# Shaping a nanobody against a DnaA C-terminal domain protein

The target is a chromosomal replication initiator DnaA C-terminal domain-containing protein from *Labilithrix* sp.

Target sequence: MIASGVSASGLVLRSPQERDLLALLDDICRRRAVTRDDVCGVMRTKAIVRARHELWWSLRHHADRFFSFEEIGRLFRRDHATVLHGVRAHALRLGERAAT

Starting nanobody, numbered sequentially: QVQLQESGGGLVQPGGSLRLSCAASGSVSINASMGWYRQTPGNQRELVATILSPDFTRYADSLKGRFTISRENAENTVYLQMNSLKPEDTAIYYCKYKIVRDDDTAEEYWGQGTQVTVSS

A model of the two together, with the target as the first chain:
């Protein structure tokens, strides 16, 4: 069982870091009107991709423990470079808003 | 080499309010997140709130609606507005400063803590 949506569901039962992932995921899903399955899956609508990138960024910056690019990649079945790119894309979007 | 100075704690009656401040100095980074944690004797530190920017805040679920985290325009000072305080909020409140780098490392800094006591 390695699908991102299933992994997120299974993670809630195992450790404190799983709790952080689910809390951040639920907050983002509520704010961006997307589902857990959307964010954890492979769908590529603009809204879903932006939510996914925000989650990856948030796991690194807002979770109590640090999540590496490799670990996020395993959870979401993406390679390290894809995760890094998504995190940087979100950070750039934040920087553009701060500069206004 | 980041130094954190917390202030604003103290004794307050139930239902009252306090505003905590945390000023960061030294080698500060624009990309750092800041936050508040609290700890009671015999327990682990627990999250209260974190902030990177107004659009990126996180709160413990149990505190939603009563506490507000904000960050000053200078971006080196974070505040925690605590309203409708209850005796259960009595704790040492710690400021945390976190920098995450592209080489998959993180640096964390903690303040010395400020006591908040909610009692009659």
């Amino acid at each position: 069982m390695i699908a991102s949506g299933v992994s997120a569901s299974g993670l809630v039962l195992r450790s404190p870091q799983e709790r952080d992932l689910l809390a951040l995921l639920d907050d983002i899903c509520r704010r961006r009107a997307v589902t857990r399955d959307d964010v954890c899956g492979v769908m590529r609508t603009k809204a879903i991709v932006r939510a996914r990138h925000e989650l990856w960024w948030s796991l690194r910056h807002h979770a109590d423990r640090f999540f590496s690019f490799e670990e996020i990649g395993r959870l979401f079945r993406r390679d390290h470079a894809t995760v890094l790119h998504g995190v940087r894309a979100h950070a750039l979007r934040l920087g553009e808003r701060a500069a206004t | 080499q980041v130094q954190l100075q917390e202030s604003g704690g103290g004794l307050v009656q139930p239902g009252g309010s306090l505003r905590l401040s945390c000023a960061a100095s030294g080698s500060v980074s624009i990309n750092a997140s800041m936050g508040w944690y609290r700890q009671t004797p015999g327990n682990q530190r627990e999250l209260v709130a974190t902030i990177l920017s107004p659009d990126f805040t996180r709160y413990a679920d149990s505190l939603k609606g009563r506490f507000t985290i904000s960050r000053e325009n200078a971006e080196n000072t974070v505040y925690l507005q605590m309203n409708s305080l209850k005796p259960e909020d009595t704790a040492i409140y710690y400021c945390k400063y976190k920098i995450v780098r592209d080489d998959d490392t993180a640096e964390e800094y903690w303040g010395q803590g400020t006591q908040v006591t909610v009692s009659s």

All structures and effects here come from computation, not from experiment.

## 1. F56H

The binder's F56, in CDR2, rests against the target's H90 and L94. When introduced into this binder, F56H improves predicted binding. The histidine hydrogen-bonds to target E54 and S58 and lies against H62, so a ring with polar atoms probably suits this spot. This becomes the working design.

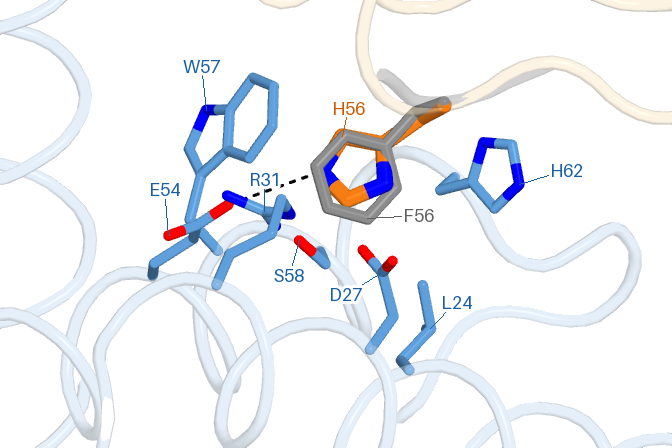
F56H near target E54, S58 and H62, with the old binder overlaid on the new pose, the old side chain gray, the new one orange and target residues blue. Each close-up shows one of several predicted models, with close polar atoms joined by dashes; the description keeps to bonds found in a majority of the models.

## 2. L52G + D55Q + D102Y

In CDR2, L52 touches target W57, H61 and H62, while D55 lies against target R31, near the like-charged E54. In CDR3, D102 forms a salt bridge with target R88. With these changes, the modelled association seems to deteriorate. Glycine gives up most of the packing, glutamine finds no steady partner, and tyrosine touches L84 and R88 without the charge pairing. Any of these could contribute, and none is kept.

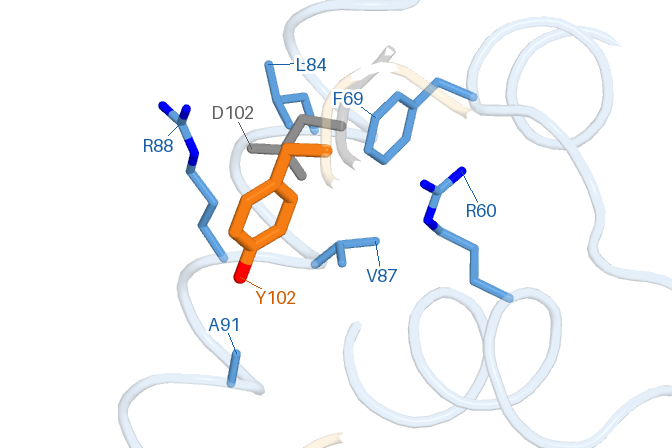
D102Y beside target L84 and R88.

## 3. L52F + K98R

L52 sits against target W57, H61 and H62, and CDR3's K98 hydrogen-bonds to the backbone of target D64. What this pair produces is tighter predicted binding. Phenylalanine extends the packing to L24 and S58, and arginine bonds to the backbone of both A63 and D64. The larger ring and the branched hydrogen-bond donor may each help, and both join the working design.

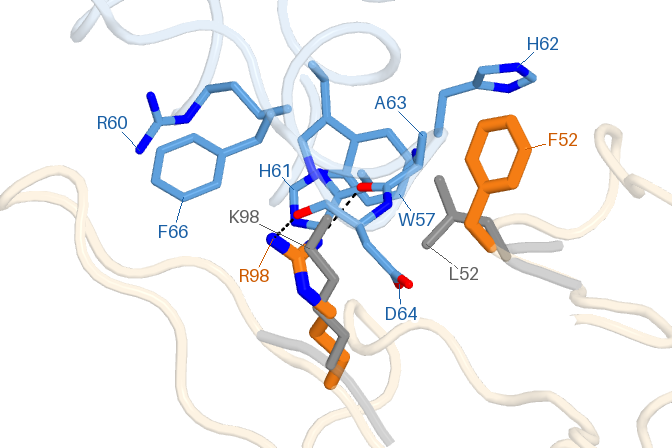
L52F + K98R among target W57, H61, H62, A63 and D64.

## 4. H56V + T105L

H56 now hydrogen-bonds to target R31 and E54, while CDR3's T105 only grazes target F66. Introducing these changes lowers predicted affinity. Valine touches H62 but cannot make those bonds, and leucine has no lasting contact. The lost polar bonds are a plausible cause, though the pair is not separated. Both changes are dropped.

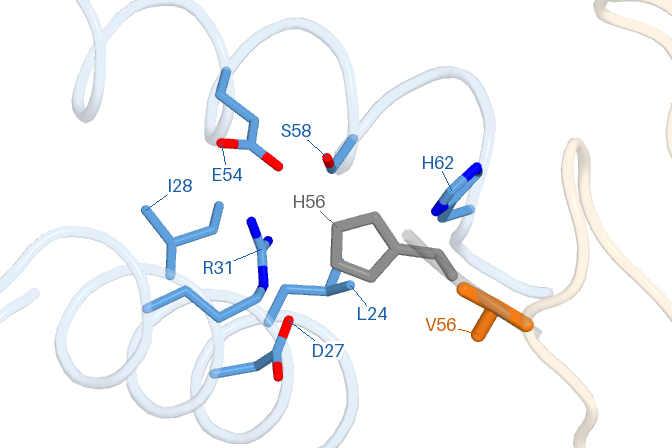
H56V near target R31, E54 and H62.

## 5. N31Q + P54E + R101L

CDR1's N31 touches target A91, CDR2's P54 rests on target L94 and R97, and CDR3's R101 bonds through its backbone to target R60. Together, the changes have no clear effect on predicted binding. The new residues make little contact, but the pose shifts and binder S33 and T50 gain hydrogen bonds, perhaps compensating. The working design stays.

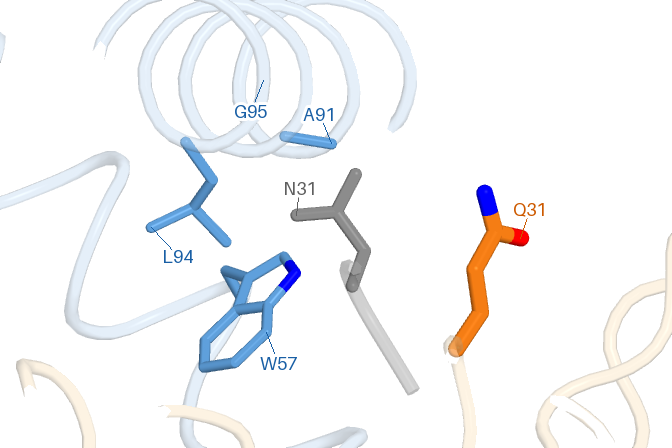
N31Q near target W57, A91 and L94.

## 6. N31F

The binder's N31 again starts against target A91. With N31F, the modelled association seems to hold. The ring spreads over A91, L94 and G95, but binder F52 loses W57 and binder D55 loses a salt bridge to target R31. Gains and losses may cancel, and the change is set aside.

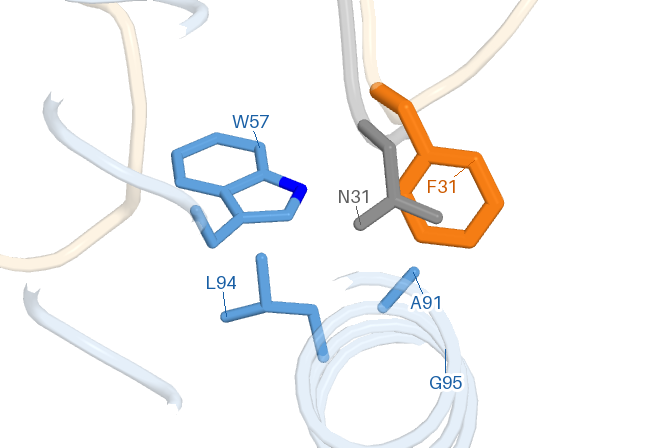
N31F beside target A91, L94 and G95.

## 7. I30A

CDR1's I30 lies against target G95 and A98. What I30A produces is essentially unaltered predicted binding. Alanine only brushes that helix, suggesting the isoleucine's packing matters little. The working design keeps I30.

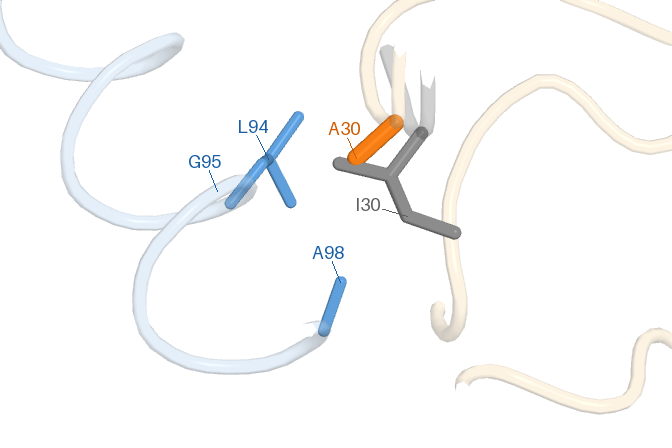
I30A facing target L94, G95 and A98.

## 8. N31F + S53G + A106S

N31 touches target A91, CDR2's S53 meets target W57, and CDR3's A106 skims target F66. Introducing this trio raises predicted affinity. The new residues add no contacts themselves, but binder H56 gains a bond to target S58, and binder R98 gains a backbone bond to H61 and a salt bridge with D64. The loops may settle more favorably, though no single change can be credited. All three are carried forward.

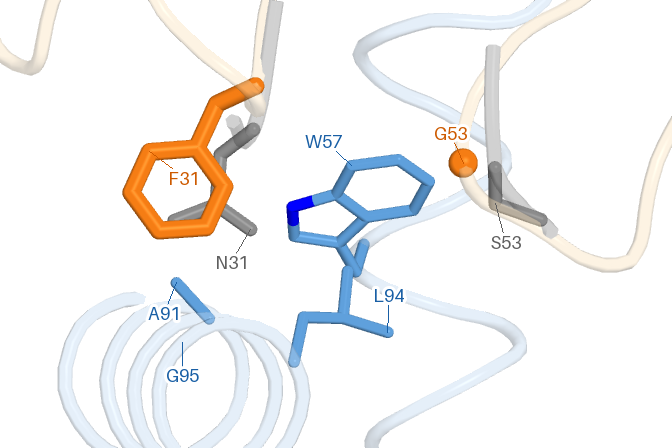
N31F + S53G near target W57 and A91.

## 9. R98E

The binder's R98 bonds to the backbone of target H61 and A63 and pairs with D64. R98E severely impairs predicted binding, leaving no reliable pose. Glutamate cannot donate those hydrogen bonds and would probably repel D64. Arginine stays.

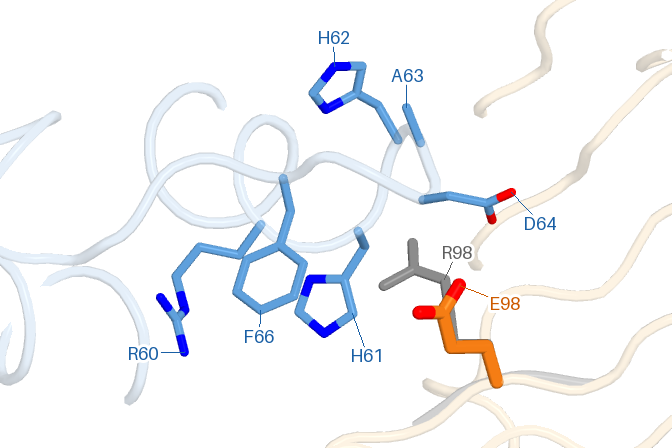
R98E overlaid on the earlier pose, near target H61, A63 and D64.

## 10. S33H + D104Y

CDR1's S33 hardly reaches target H61. CDR3's D104 forms a salt bridge with target R60, touches S68 and bonds to the F69 backbone. With these changes, the modelled association seems to deteriorate sharply, and no pose is trustworthy. Lost charge pairing or crowding by either ring could explain it. Neither is kept.

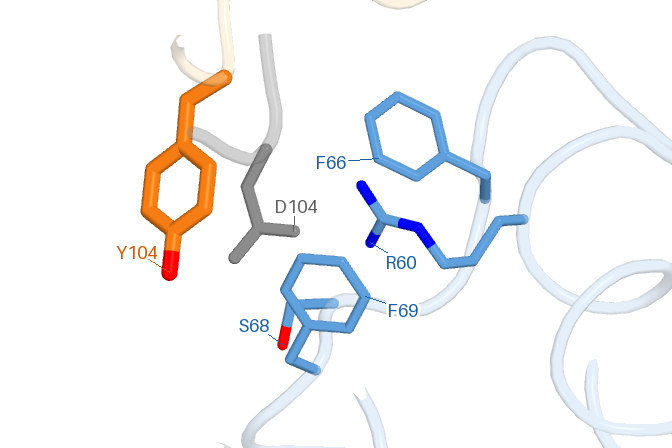
D104Y overlaid on the earlier pose, near target R60, S68 and F69.

## 11. P54Q + R98Q + D102E

P54 rests on target L94 and R97, R98 holds the target loop around D64, and D102 pairs with target R88. What these changes produce is far weaker predicted binding, without a dependable pose. Given variant 9, removing the arginine is a likely contributor, but the others may matter too. The working design stands.

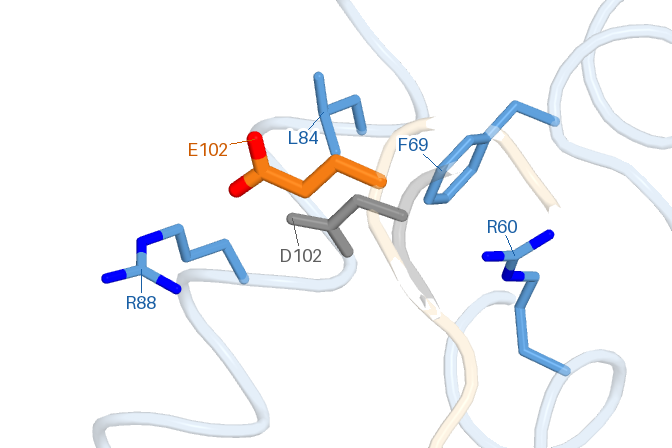
D102E near target L84 and R88.

## 12. F31W + F52Y + D102A

The binder's F31 touches target A91, F52 spans target L24, W57, S58, H61 and H62, and D102 pairs with target R88. Introducing these changes greatly lowers predicted affinity. Tryptophan covers more of the helix and tyrosine bonds to H62, but the L24 contact and the R88 salt bridge disappear. Those losses may outweigh the gains, and the set is discarded.

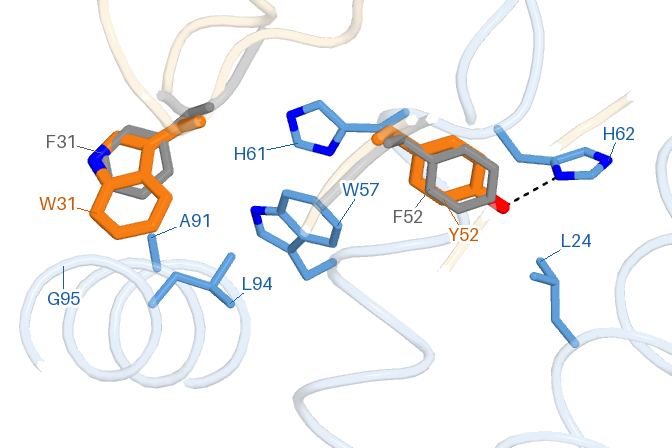
F52Y + F31W near target W57, H62, A91 and L94.

## 13. F52L + H56Y + R98K

F52 covers the target patch around W57, H56 bonds to target R31, E54 and S58, and R98 pairs with target D64. This combination strongly impairs predicted binding. Leucine loses L24 and H62, tyrosine touches only L24, and lysine bonds to the H62 backbone without a salt bridge. Even similar side chains apparently miss the same partners. None is adopted.

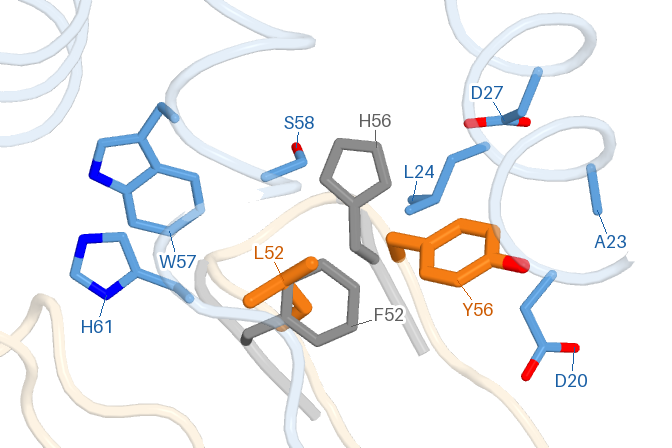
F52L + H56Y near target L24, W57 and S58.

## 14. H56Y + R98K + D104R

H56 bonds to target R31, E54 and S58, while R98 and D104 pair with target D64 and R60, respectively. With these changes, the modelled association seems to deteriorate badly. The pose shifts, tyrosine lies on A23 and L24, and both salt bridges vanish. Arginine at 104 may also be repelled by R60. The working design is unchanged.

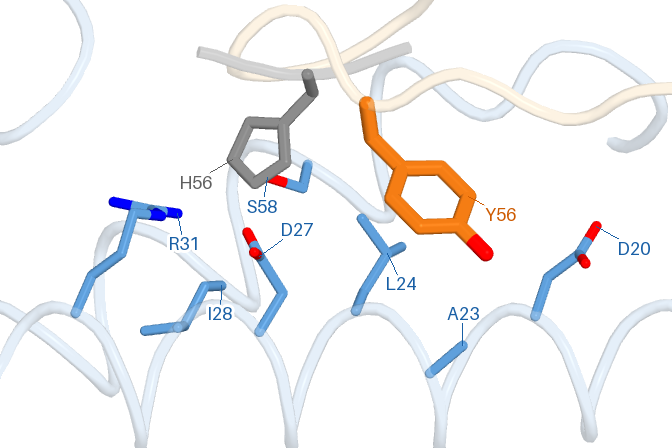
H56Y near target A23 and L24.

## 15. F52L

The binder's F52 reaches from target L24 across W57 to H62. What F52L produces is much weaker predicted binding. Leucine keeps W57, S58 and H61 but loses L24 and H62, and binder R98 loses its backbone bonds and salt bridge. This isolated change suggests that the ring both fills its patch and helps position CDR3. Phenylalanine stays.

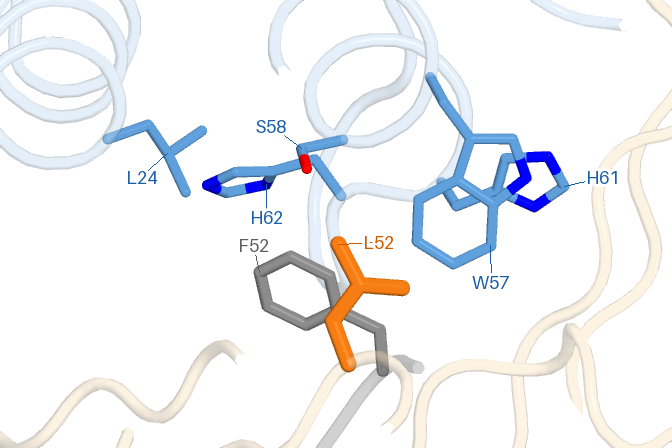
F52L among target L24, W57, S58, H61 and H62.

## 16. H56F + R98K + D104R

H56 bonds to target R31, E54 and S58, R98 pairs with target D64, and D104 with target R60. Introducing these changes sharply lowers predicted affinity. Phenylalanine lies on A23 and L24, lysine bonds only to the H62 backbone, and arginine just grazes F66. The missing polar network is the likely cause, and the changes are dropped.

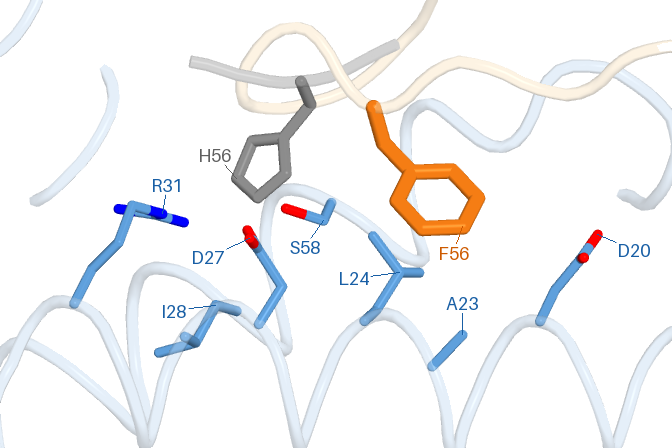
H56F near target A23 and L24.

## What this target wants

The best design is variant 8, carrying N31F + L52F + S53G + F56H + K98R + A106S. Its predicted binding is far better than the starting nanobody's, with moderate confidence in the modelled interface.

Final sequence: QVQLQESGGGLVQPGGSLRLSCAASGSVSIFASMGWYRQTPGNQRELVATIFGPDHTRYADSLKGRFTISRENAENTVYLQMNSLKPEDTAIYYCKYRIVRDDDTSEEYWGQGTQVTVSS

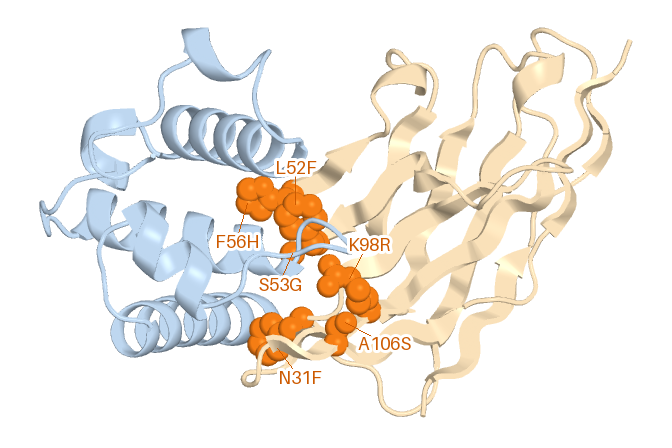
The final complex, with the target pale blue, the binder pale orange and the changed side chains as orange spheres.

The predictions favor phenylalanine at binder position 52, covering the target's L24, W57, S58, H61 and H62. They favor histidine at 56, bonding to target R31, E54 and S58, and arginine at 98, engaging target D64 and the nearby backbone. Aspartates at 102 and 104 complement target R88 and R60, though the evidence for them comes only from combined changes. Binder positions 30 and 31 appear more tolerant.

The predictions argue against shrinking F52 to leucine, putting an acid at 98, or trading the polar bonds of H56 and the CDR3 salt bridges for extra bulk.